User: The target is the bacterial FAD assembly factor SdhE: MNTQAPEHVDDLRRRLMYQSDHRGTKEMDIILGRFARDYVPDFSAEELADYANVLQLNDVDLYNWVTGQATPPANVVTPVLRKLLDHQPFDR

The starting nanobody, numbered sequentially along its chain, is: QLQLVESGGGLVQAGGSLRLSCTASGSTYVMGWFRQGPGKEREFVAYIRVGSGSTYYADSVKGRFTISRDNAKNTLYLQMNSLKSEDTAVYYCAAKSLGNVGKSVWGKGTRVTVSS

Here is the predicted structure of the unmutated complex.
């Protein structure tokens, strides 16, 4: 039985901020990094867990959904994924 | 290079209406309107996602302004109804293309003046 303690909320928040900026492509670093800077500092623990799952999705799928080239299946869309898809993408 | 050309600004009485247009020279996945009033910072007005057609509005314009797009003309519109003096601003079209998600492209702006 694998009984690991939950990651501390502050550690999870820091890890998700880092992962958002380090996706491995310029496009995904920009898309997810900007979203994370706007939202992740204020996420609840539930929202952080949701976002952790979003970041495990395929980046090609995320890119295509964010840019409107494909529509995510309804059963994949979570509250945080919805926020990502709706995020205002313009620089100030 | 993606280029945006706005039109439709002008002088209008309070309570009146105007429609702004913005024609894009290439593919976009999101387009929007921002405005900058005298002595103020540029603020978000509305945007539309090209693929889904989903629209989003600032609270200050919700119910009065409608963003829309004509896909065949590659043209973004902002229908502004029930105009108020606080709507006086230079209105800027903004867009992003699939080839450059890191940078927004901005138009030169079109001036809207709402007189009382």
């Amino acid at each position: 039985m694998n009984t690991q303690a939950p990651e501390h909320v502050d550690d999870l928040r820091r890890r998700l901020m880092y992962q958002s900026d380090h996706r491995g492509t310029k496009e995904m670093d920009i898309i997810l990094g900007r979203f994370a800077r706007d939202y992740v500092p204020d996420f609840s623990a539930e929202e952080l867990a949701d976002y952790a799952n979003v970041l495990q999705l395929n980046d090609v799928d995320l890119y295509n959904w964010v840019t409107g080239q494909a529509t995510p299946p309804a059963n994949v869309v979570t509250p945080v994924l919805r926020k990502l898809l709706d995020h205002q993408p313009f620089d100030r | 290079q993606l280029q945006l050309v706005e039109s439709g600004g002008g002088l209008v009485q309070a309570g009146g209406s105007l429609r702004l247009s913005c024609t894009a020279s290439g593919s976009t996945y999101v387009m929007g309107w921002f405005r900058q009033g005298p002595g103020k910072e540029r603020e978000f007005v509305a945007y539309i996602r090209v693929g889904s057609g989903s629209t989003y509005y600032a609270d200050s314009v919700k119910g009065r302004f409608t963003i829309s797009r004509d896909n065949a003309k590659n043209t973004l519109y902002l229908q502004m109804n029930s105009l108020k003096s606080e709507d006086t601003a230079v209105y800027y079209c903004a867009a992003k293309s699939l080839g450059n998600v890191g940078k927004s492209v901005w138009g030169k702006g079109t001036r809207v003046t709402v007189s009382s």

Advisor: Every structure and binding outcome here is predicted from a modeled interface, and none is measured.

User: What happens in the first round, with tyrosine in place of both Leu98 and Ser104 of the binder?

Advisor: The design ranks worse. Leu98 rests against the target's Thr67 and Gln69 and hydrogen-bonds through its backbone to Tyr63, while Ser104 hydrogen-bonds to target Asp91. Neither tyrosine can be placed reliably, so excess bulk is only a possible explanation. The starting design remains the template, the best so far and the basis for the next change.

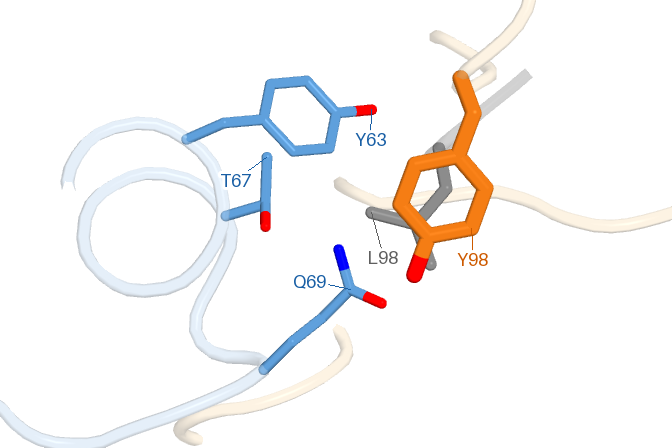
Tyrosine in place of Leu98 near target Tyr63, Thr67 and Gln69, with the old side chain gray, the new one orange and the target's residues blue. Only one of the repeated predictions is pictured each time, with dashes for its possible hydrogen bonds; the description keeps to bonds found in a majority of the models.

User: What about alanine in place of Gly32, with valine in place of Gly102?

Advisor: Predicted binding stays about the same. Both glycines only graze the target, whereas Ala32 meets its Phe90 and Val102 its Glu27 and Ile30. Binder Ser104 also gains contact with Phe90, but Tyr47 loses it. The added nonpolar surface brings no clear net benefit, and the template stays.

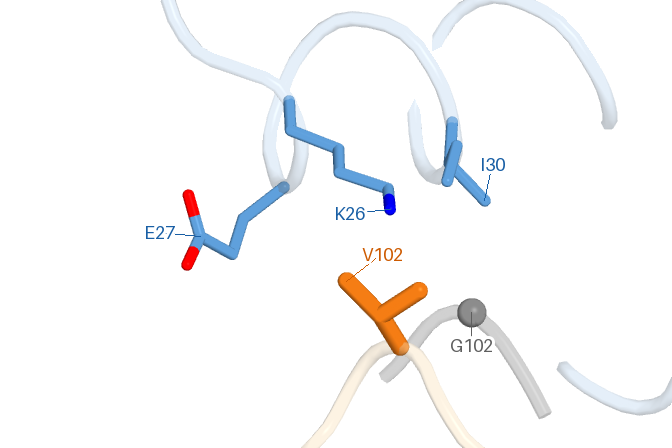
Valine in place of Gly102, with target Lys26, Glu27 and Ile30.

User: And lysine in place of Gly51, together with phenylalanine in place of Ser52?

Advisor: This pair ranks better and becomes the template. Gly51 only brushes target Gly68, and Ser52 has no stable partner. Now Lys51 lies along target Gln69 and hydrogen-bonds to its backbone, while Phe52 sits against target Ala70. The longer side chains seem to engage a loop that was mostly out of reach, though their separate shares are unknown.

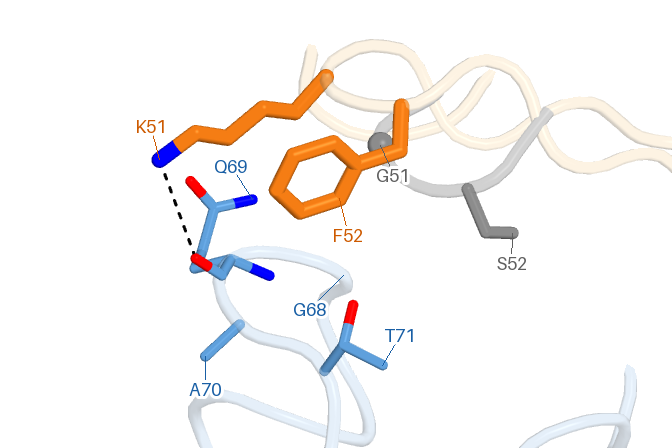
Lysine in place of Gly51 and phenylalanine in place of Ser52, with target Gly68 through Thr71.

User: How does phenylalanine in place of Tyr47 fare?

Advisor: It is predicted to bind better, and it is carried forward. Tyr47 hydrogen-bonds to the backbone of target Asp86 and touches Gln88, Pro89 and Phe90. Without the hydroxyl, the ring lies along Asp86, His87, Gln88 and Pro89, and binder Trp106 picks up Phe90. A close fit against this target loop may be worth more than the lost hydrogen bond, which must compete with water.

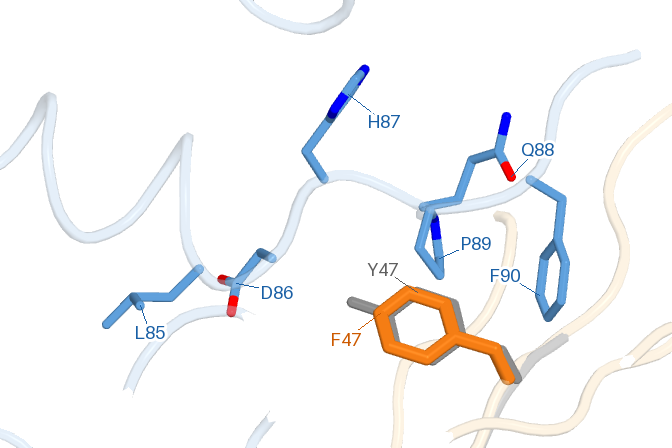
Phenylalanine in place of Tyr47, with target Leu85 through Phe90.

User: What does lysine in place of Leu98 do?

Advisor: It ranks worse, so leucine stays. Lysine keeps the contact with target Gln69 but loses Thr67, although binder Phe47 gains target Phe90. Leucine's branched, nonpolar end probably suits the surface around Thr67 better than a flexible chain with a charged tip.

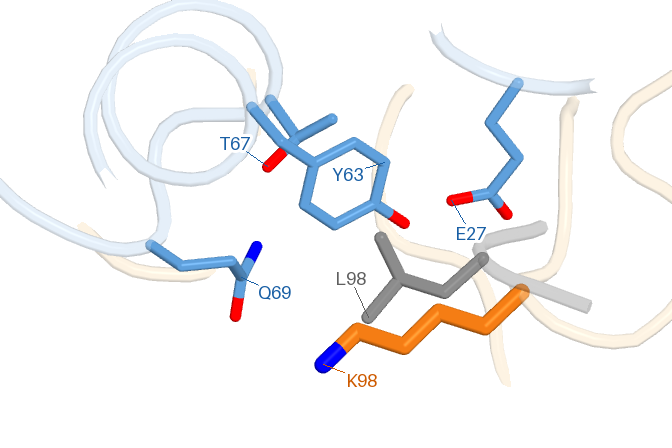
Lysine in place of Leu98, with target Glu27, Tyr63, Thr67 and Gln69.

User: How about valine in place of Leu98 and leucine in place of Val101?

Advisor: Predicted binding is far worse, and the template is unchanged. The shorter Val98 loses target Thr67 and Gln69 and finds no lasting replacement. Val101 rests against target Glu27 and Tyr63, but Leu101 only skims Lys26, Glu27 and Ile30. New contacts with target Pro89 and Phe90 elsewhere do not compensate. Both changes preserve nonpolar character, which suggests that shape matters at one or both sites.

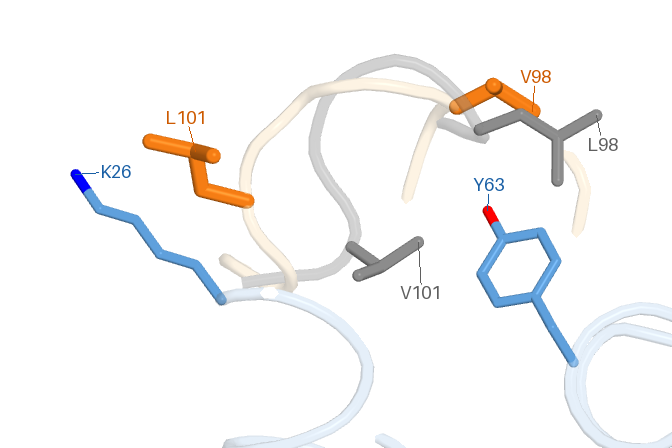
Valine in place of Leu98 and leucine in place of Val101 near target Lys26 and Tyr63, with the old binder overlaid on the new pose.

User: What if arginine goes in place of both Lys51 and Leu98?

Advisor: That design ranks far worse and is dropped. Arg51 keeps the hydrogen bond to the backbone of target Gln69 but no longer lies against that residue. Arg98 loses target Thr67, while touching Tyr63 and Gln69 and forming hydrogen bonds with both and with Asn64. The added bonds may not repay the lost packing and the cost of stripping water from arginine, but neither change is isolated.

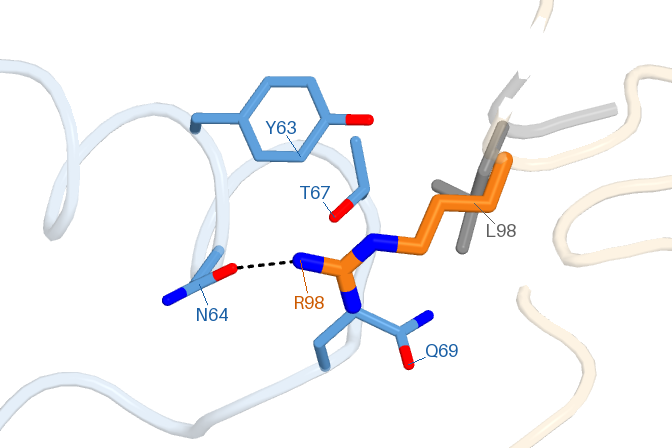
Arginine in place of Leu98, with target Tyr63, Asn64, Thr67 and Gln69.

User: This round puts tyrosine in place of Phe47 and glycine in place of Lys51. What follows?

Advisor: Restoring these starting residues makes predicted binding far worse. Tyr47 regains its bond to the backbone of target Asp86 and touches Phe90, but gives up the packing from Asp86 to Pro89. Gly51 loses target Gln69, and binder Ser104 loses a backbone hydrogen bond to target Asp91. This agrees with the earlier gains, and the template keeps Phe47 and Lys51.

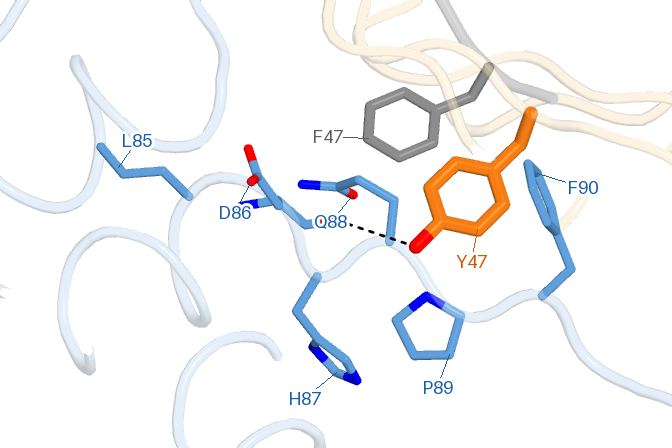
Tyrosine in place of Phe47, with target Leu85 through Phe90.

User: What about serine in place of Tyr29?

Advisor: The ranking is about level, so the template stays. Tyr29 leans on target Thr67, whereas serine makes no persistent contact. Nearby, binder Leu98 also loses Thr67, and Arg49 gains it while losing a bond to the backbone of target Leu85. Binder Phe47 and Val101 gain target Phe90 and Lys26, respectively. The tyrosine ring appears dispensable, perhaps because these shifts balance out.

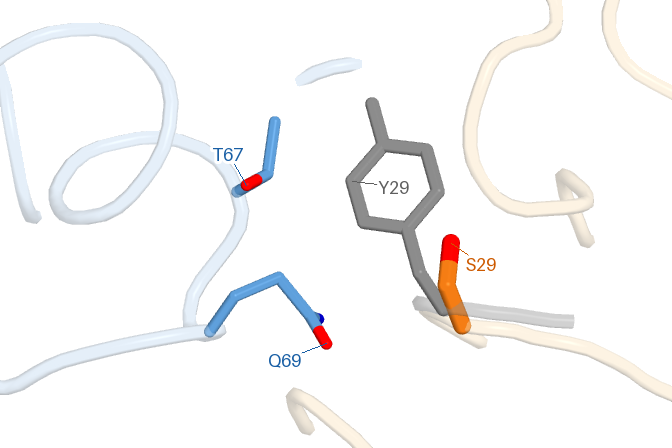
Serine in place of Tyr29, with target Thr67 and Gln69.

User: And glutamine in place of Tyr29, with phenylalanine in place of Met31?

Advisor: Together they rank worse and are not kept. Gln29 loses target Thr67 and only grazes Gln69, while Phe31, like methionine, scarcely reaches target Phe90. Binder Arg49 shifts a hydrogen bond from the backbone of target Leu85 to that of Thr67, and binder Leu98 loses both Thr67 and Gln69. That disturbance of neighbors could explain the decline, and either change could cause it.

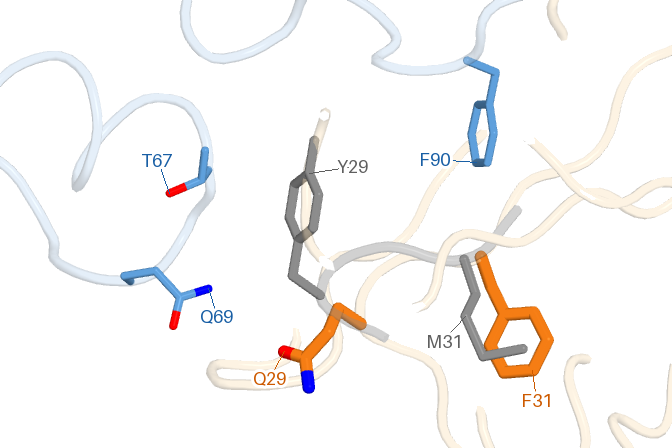
Glutamine in place of Tyr29 and phenylalanine in place of Met31, with target Thr67, Gln69 and Phe90.

User: What comes of lysine in place of Arg49 and threonine in place of Val101?

Advisor: The pair is predicted to bind better and enters the template. Arg49 hydrogen-bonds to the target backbone at Val66 and Leu85. Lys49 keeps those bonds, adds Trp65 and still rests on Gly68. Its compact charged tip plausibly fits well among the backbone carbonyls. Thr101 trades target Glu27 and Tyr63 for Lys26, and binder Phe47 gains target Phe90, so the benefit cannot be assigned to lysine alone.

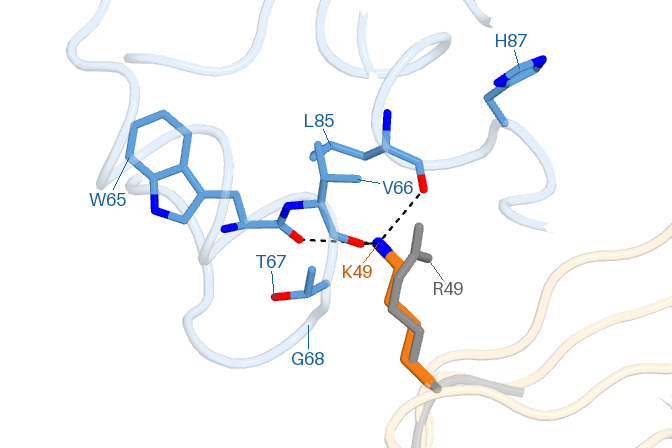
Lysine in place of Arg49, with target Trp65 through Gly68, Leu85 and His87.

User: How does isoleucine in place of Lys51 compare?

Advisor: It ranks worse, and lysine is retained. Both side chains touch target Gln69. Elsewhere, target Arg92 loses its contact with binder Trp106 and gains a bond to the backbone of binder Arg42. These contacts do not clearly explain the result.

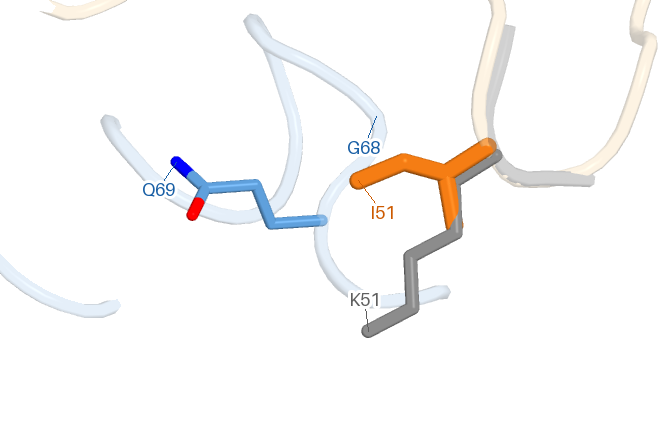
Isoleucine in place of Lys51, with target Gly68 and Gln69.

User: What about isoleucine in place of Leu98, plus asparagine in place of Ser104?

Advisor: Binding is predicted to be worse, so neither is adopted. Ile98 keeps target Gln69 but loses Thr67. Asn104 lies against target Phe90 and Asp91 and still bonds to the Asp91 backbone, but lacks serine's bond to its side chain. Binder Trp106 also loses Phe90. Altered branching at 98 or extra length at 104 could each spoil the fit.

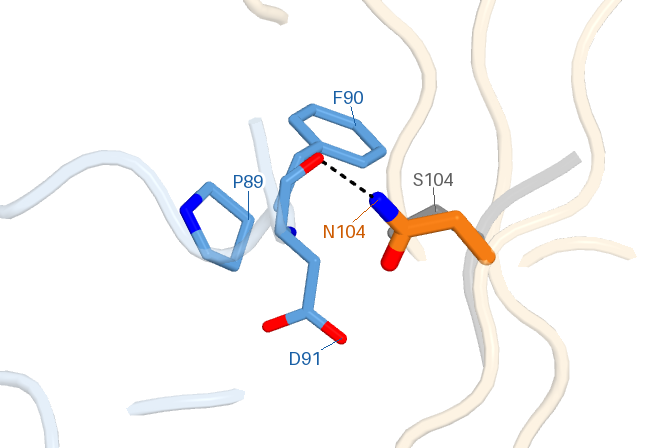
Asparagine in place of Ser104, with target Pro89, Phe90 and Asp91.

User: And histidine in place of Tyr29, alongside isoleucine in place of Val30?

Advisor: This ranks worse, leaving the template as it is. His29 preserves the contact with target Thr67, and the binder's Ile30 adds Thr67 to valine's partners, Pro89 and Phe90. However, binder Lys96 loses its hydrogen bond to the Pro89 backbone. The larger isoleucine may nudge that target loop, though histidine could also contribute.

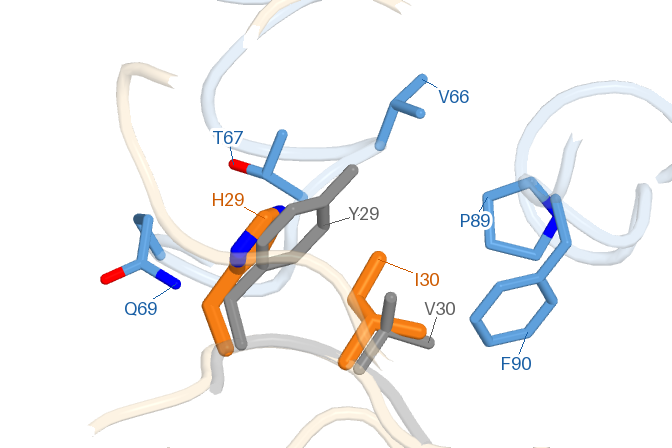
Histidine in place of Tyr29 and isoleucine in place of Val30, with target Val66, Thr67, Gln69, Pro89 and Phe90.

User: What happens with threonine in place of Ser104?

Advisor: There is little difference in predicted binding, and serine stays. Threonine also carries a hydroxyl and keeps the bonds to the backbone and side chain of target Asp91. It adds a bond from its own backbone and touches target Phe90, while binder Trp106 loses Phe90 and Lys49 loses target Gly68. Preserving the hydroxyl may be why the change is tolerated.

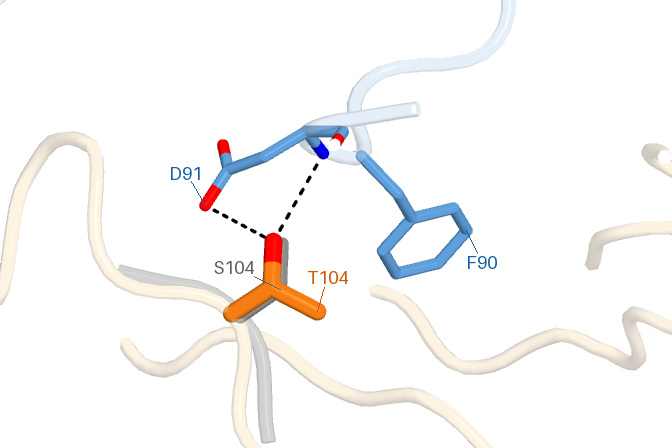
Threonine in place of Ser104, with target Phe90 and Asp91.

User: How about methionine in place of Phe47?

Advisor: Methionine ranks worse and is set aside. Phe47 spans the target from Asp86 to Phe90, whereas Met47 covers only Gln88, Pro89 and Phe90. Binder Lys49 also loses target Gly68, although Trp106 gains a bond to the backbone of target Asp91. A broad, rigid ring probably covers this stretch better than a slender chain.

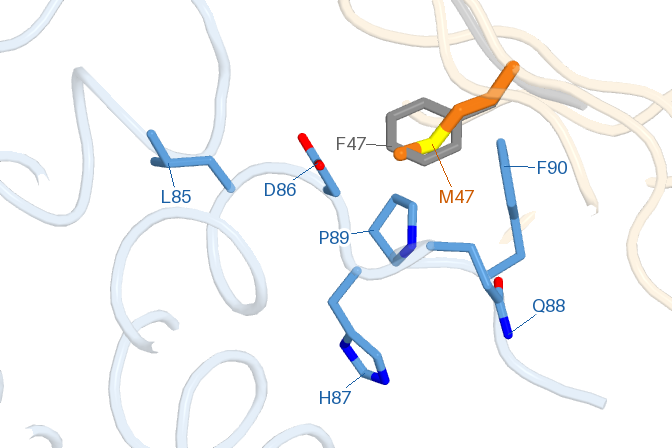
Methionine in place of Phe47, with target Leu85 through Phe90.

User: What does arginine in place of Tyr29 give?

Advisor: It is predicted to bind far worse, so tyrosine remains. Arg29 keeps target Thr67 and adds a hydrogen bond to Tyr63, while binder Leu98 loses target Gln69. Since serine is tolerated here, the long, charged side chain is a likelier cause than the missing ring, but the contacts hardly account for so large a drop.

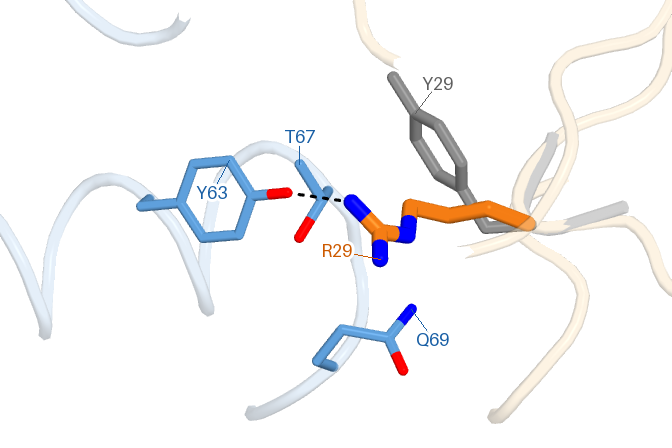
Arginine in place of Tyr29, with target Tyr63, Thr67 and Gln69.

User: And valine in place of Gly32?

Advisor: The design ranks far worse, and the template keeps glycine. Gly32 lies just within reach of target Phe90, and the model gives no dependable placement for valine. Alanine is tolerated here in an earlier pair, which suggests room for a methyl group but not for a branched side chain.

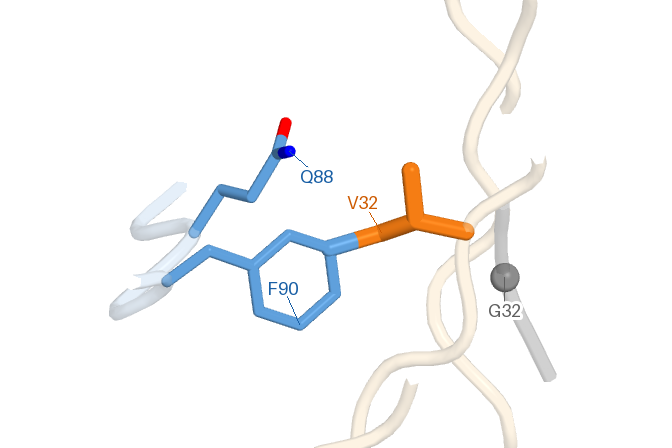
Valine in place of Gly32, with target Gln88 and Phe90.

User: Which design is best overall?

Advisor: The current template, which ranks far better than the start and has a confidently predicted interface. It carries phenylalanine in place of Tyr47 and Ser52, lysine in place of Arg49 and Gly51, and threonine in place of Val101.

Its sequence is: QLQLVESGGGLVQAGGSLRLSCTASGSTYVMGWFRQGPGKEREFVAFIKVKFGSTYYADSVKGRFTISRDNAKNTLYLQMNSLKSEDTAVYYCAAKSLGNTGKSVWGKGTRVTVSS

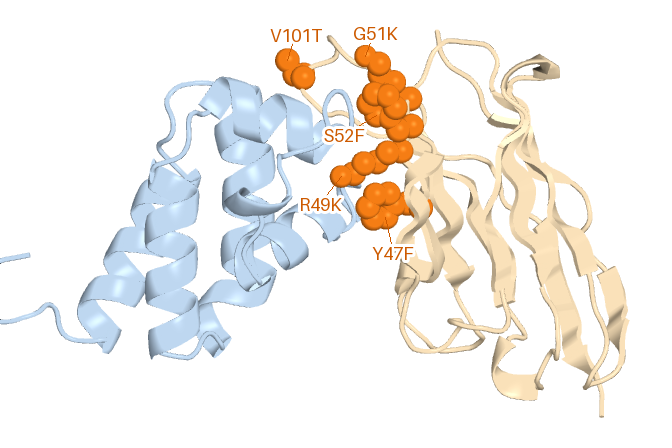
The whole final complex, with the target pale blue, the binder pale orange and the side chains that differ from the start as orange spheres.

User: What does this target want from a binder?

Advisor: The predictions favor close packing along the target's Asp86 to Arg92. At binder position 47, phenylalanine does better than tyrosine or methionine. It surrounds target Phe90 together with Val30, Phe34, Ala94, Lys96 and Trp106, and nearby position 32 is best kept tiny. A small hydroxyl side chain at 104, serine or threonine, suits target Asp91.

Along the target's Trp65 to Gln69, the favored binder has lysine at 49 for backbone hydrogen bonds, lysine at 51 against Gln69, and leucine at 98 across Thr67 and Gln69. The support for Lys49, Phe52 and Thr101 comes only from paired changes. Every design that replaces Leu98 ranks worse, though only lysine is tried there alone.

The predictions also argue against valine at 32, arginine at 29 and isoleucine at 51, and against trading a well-fitted nonpolar contact for extra hydrogen bonds.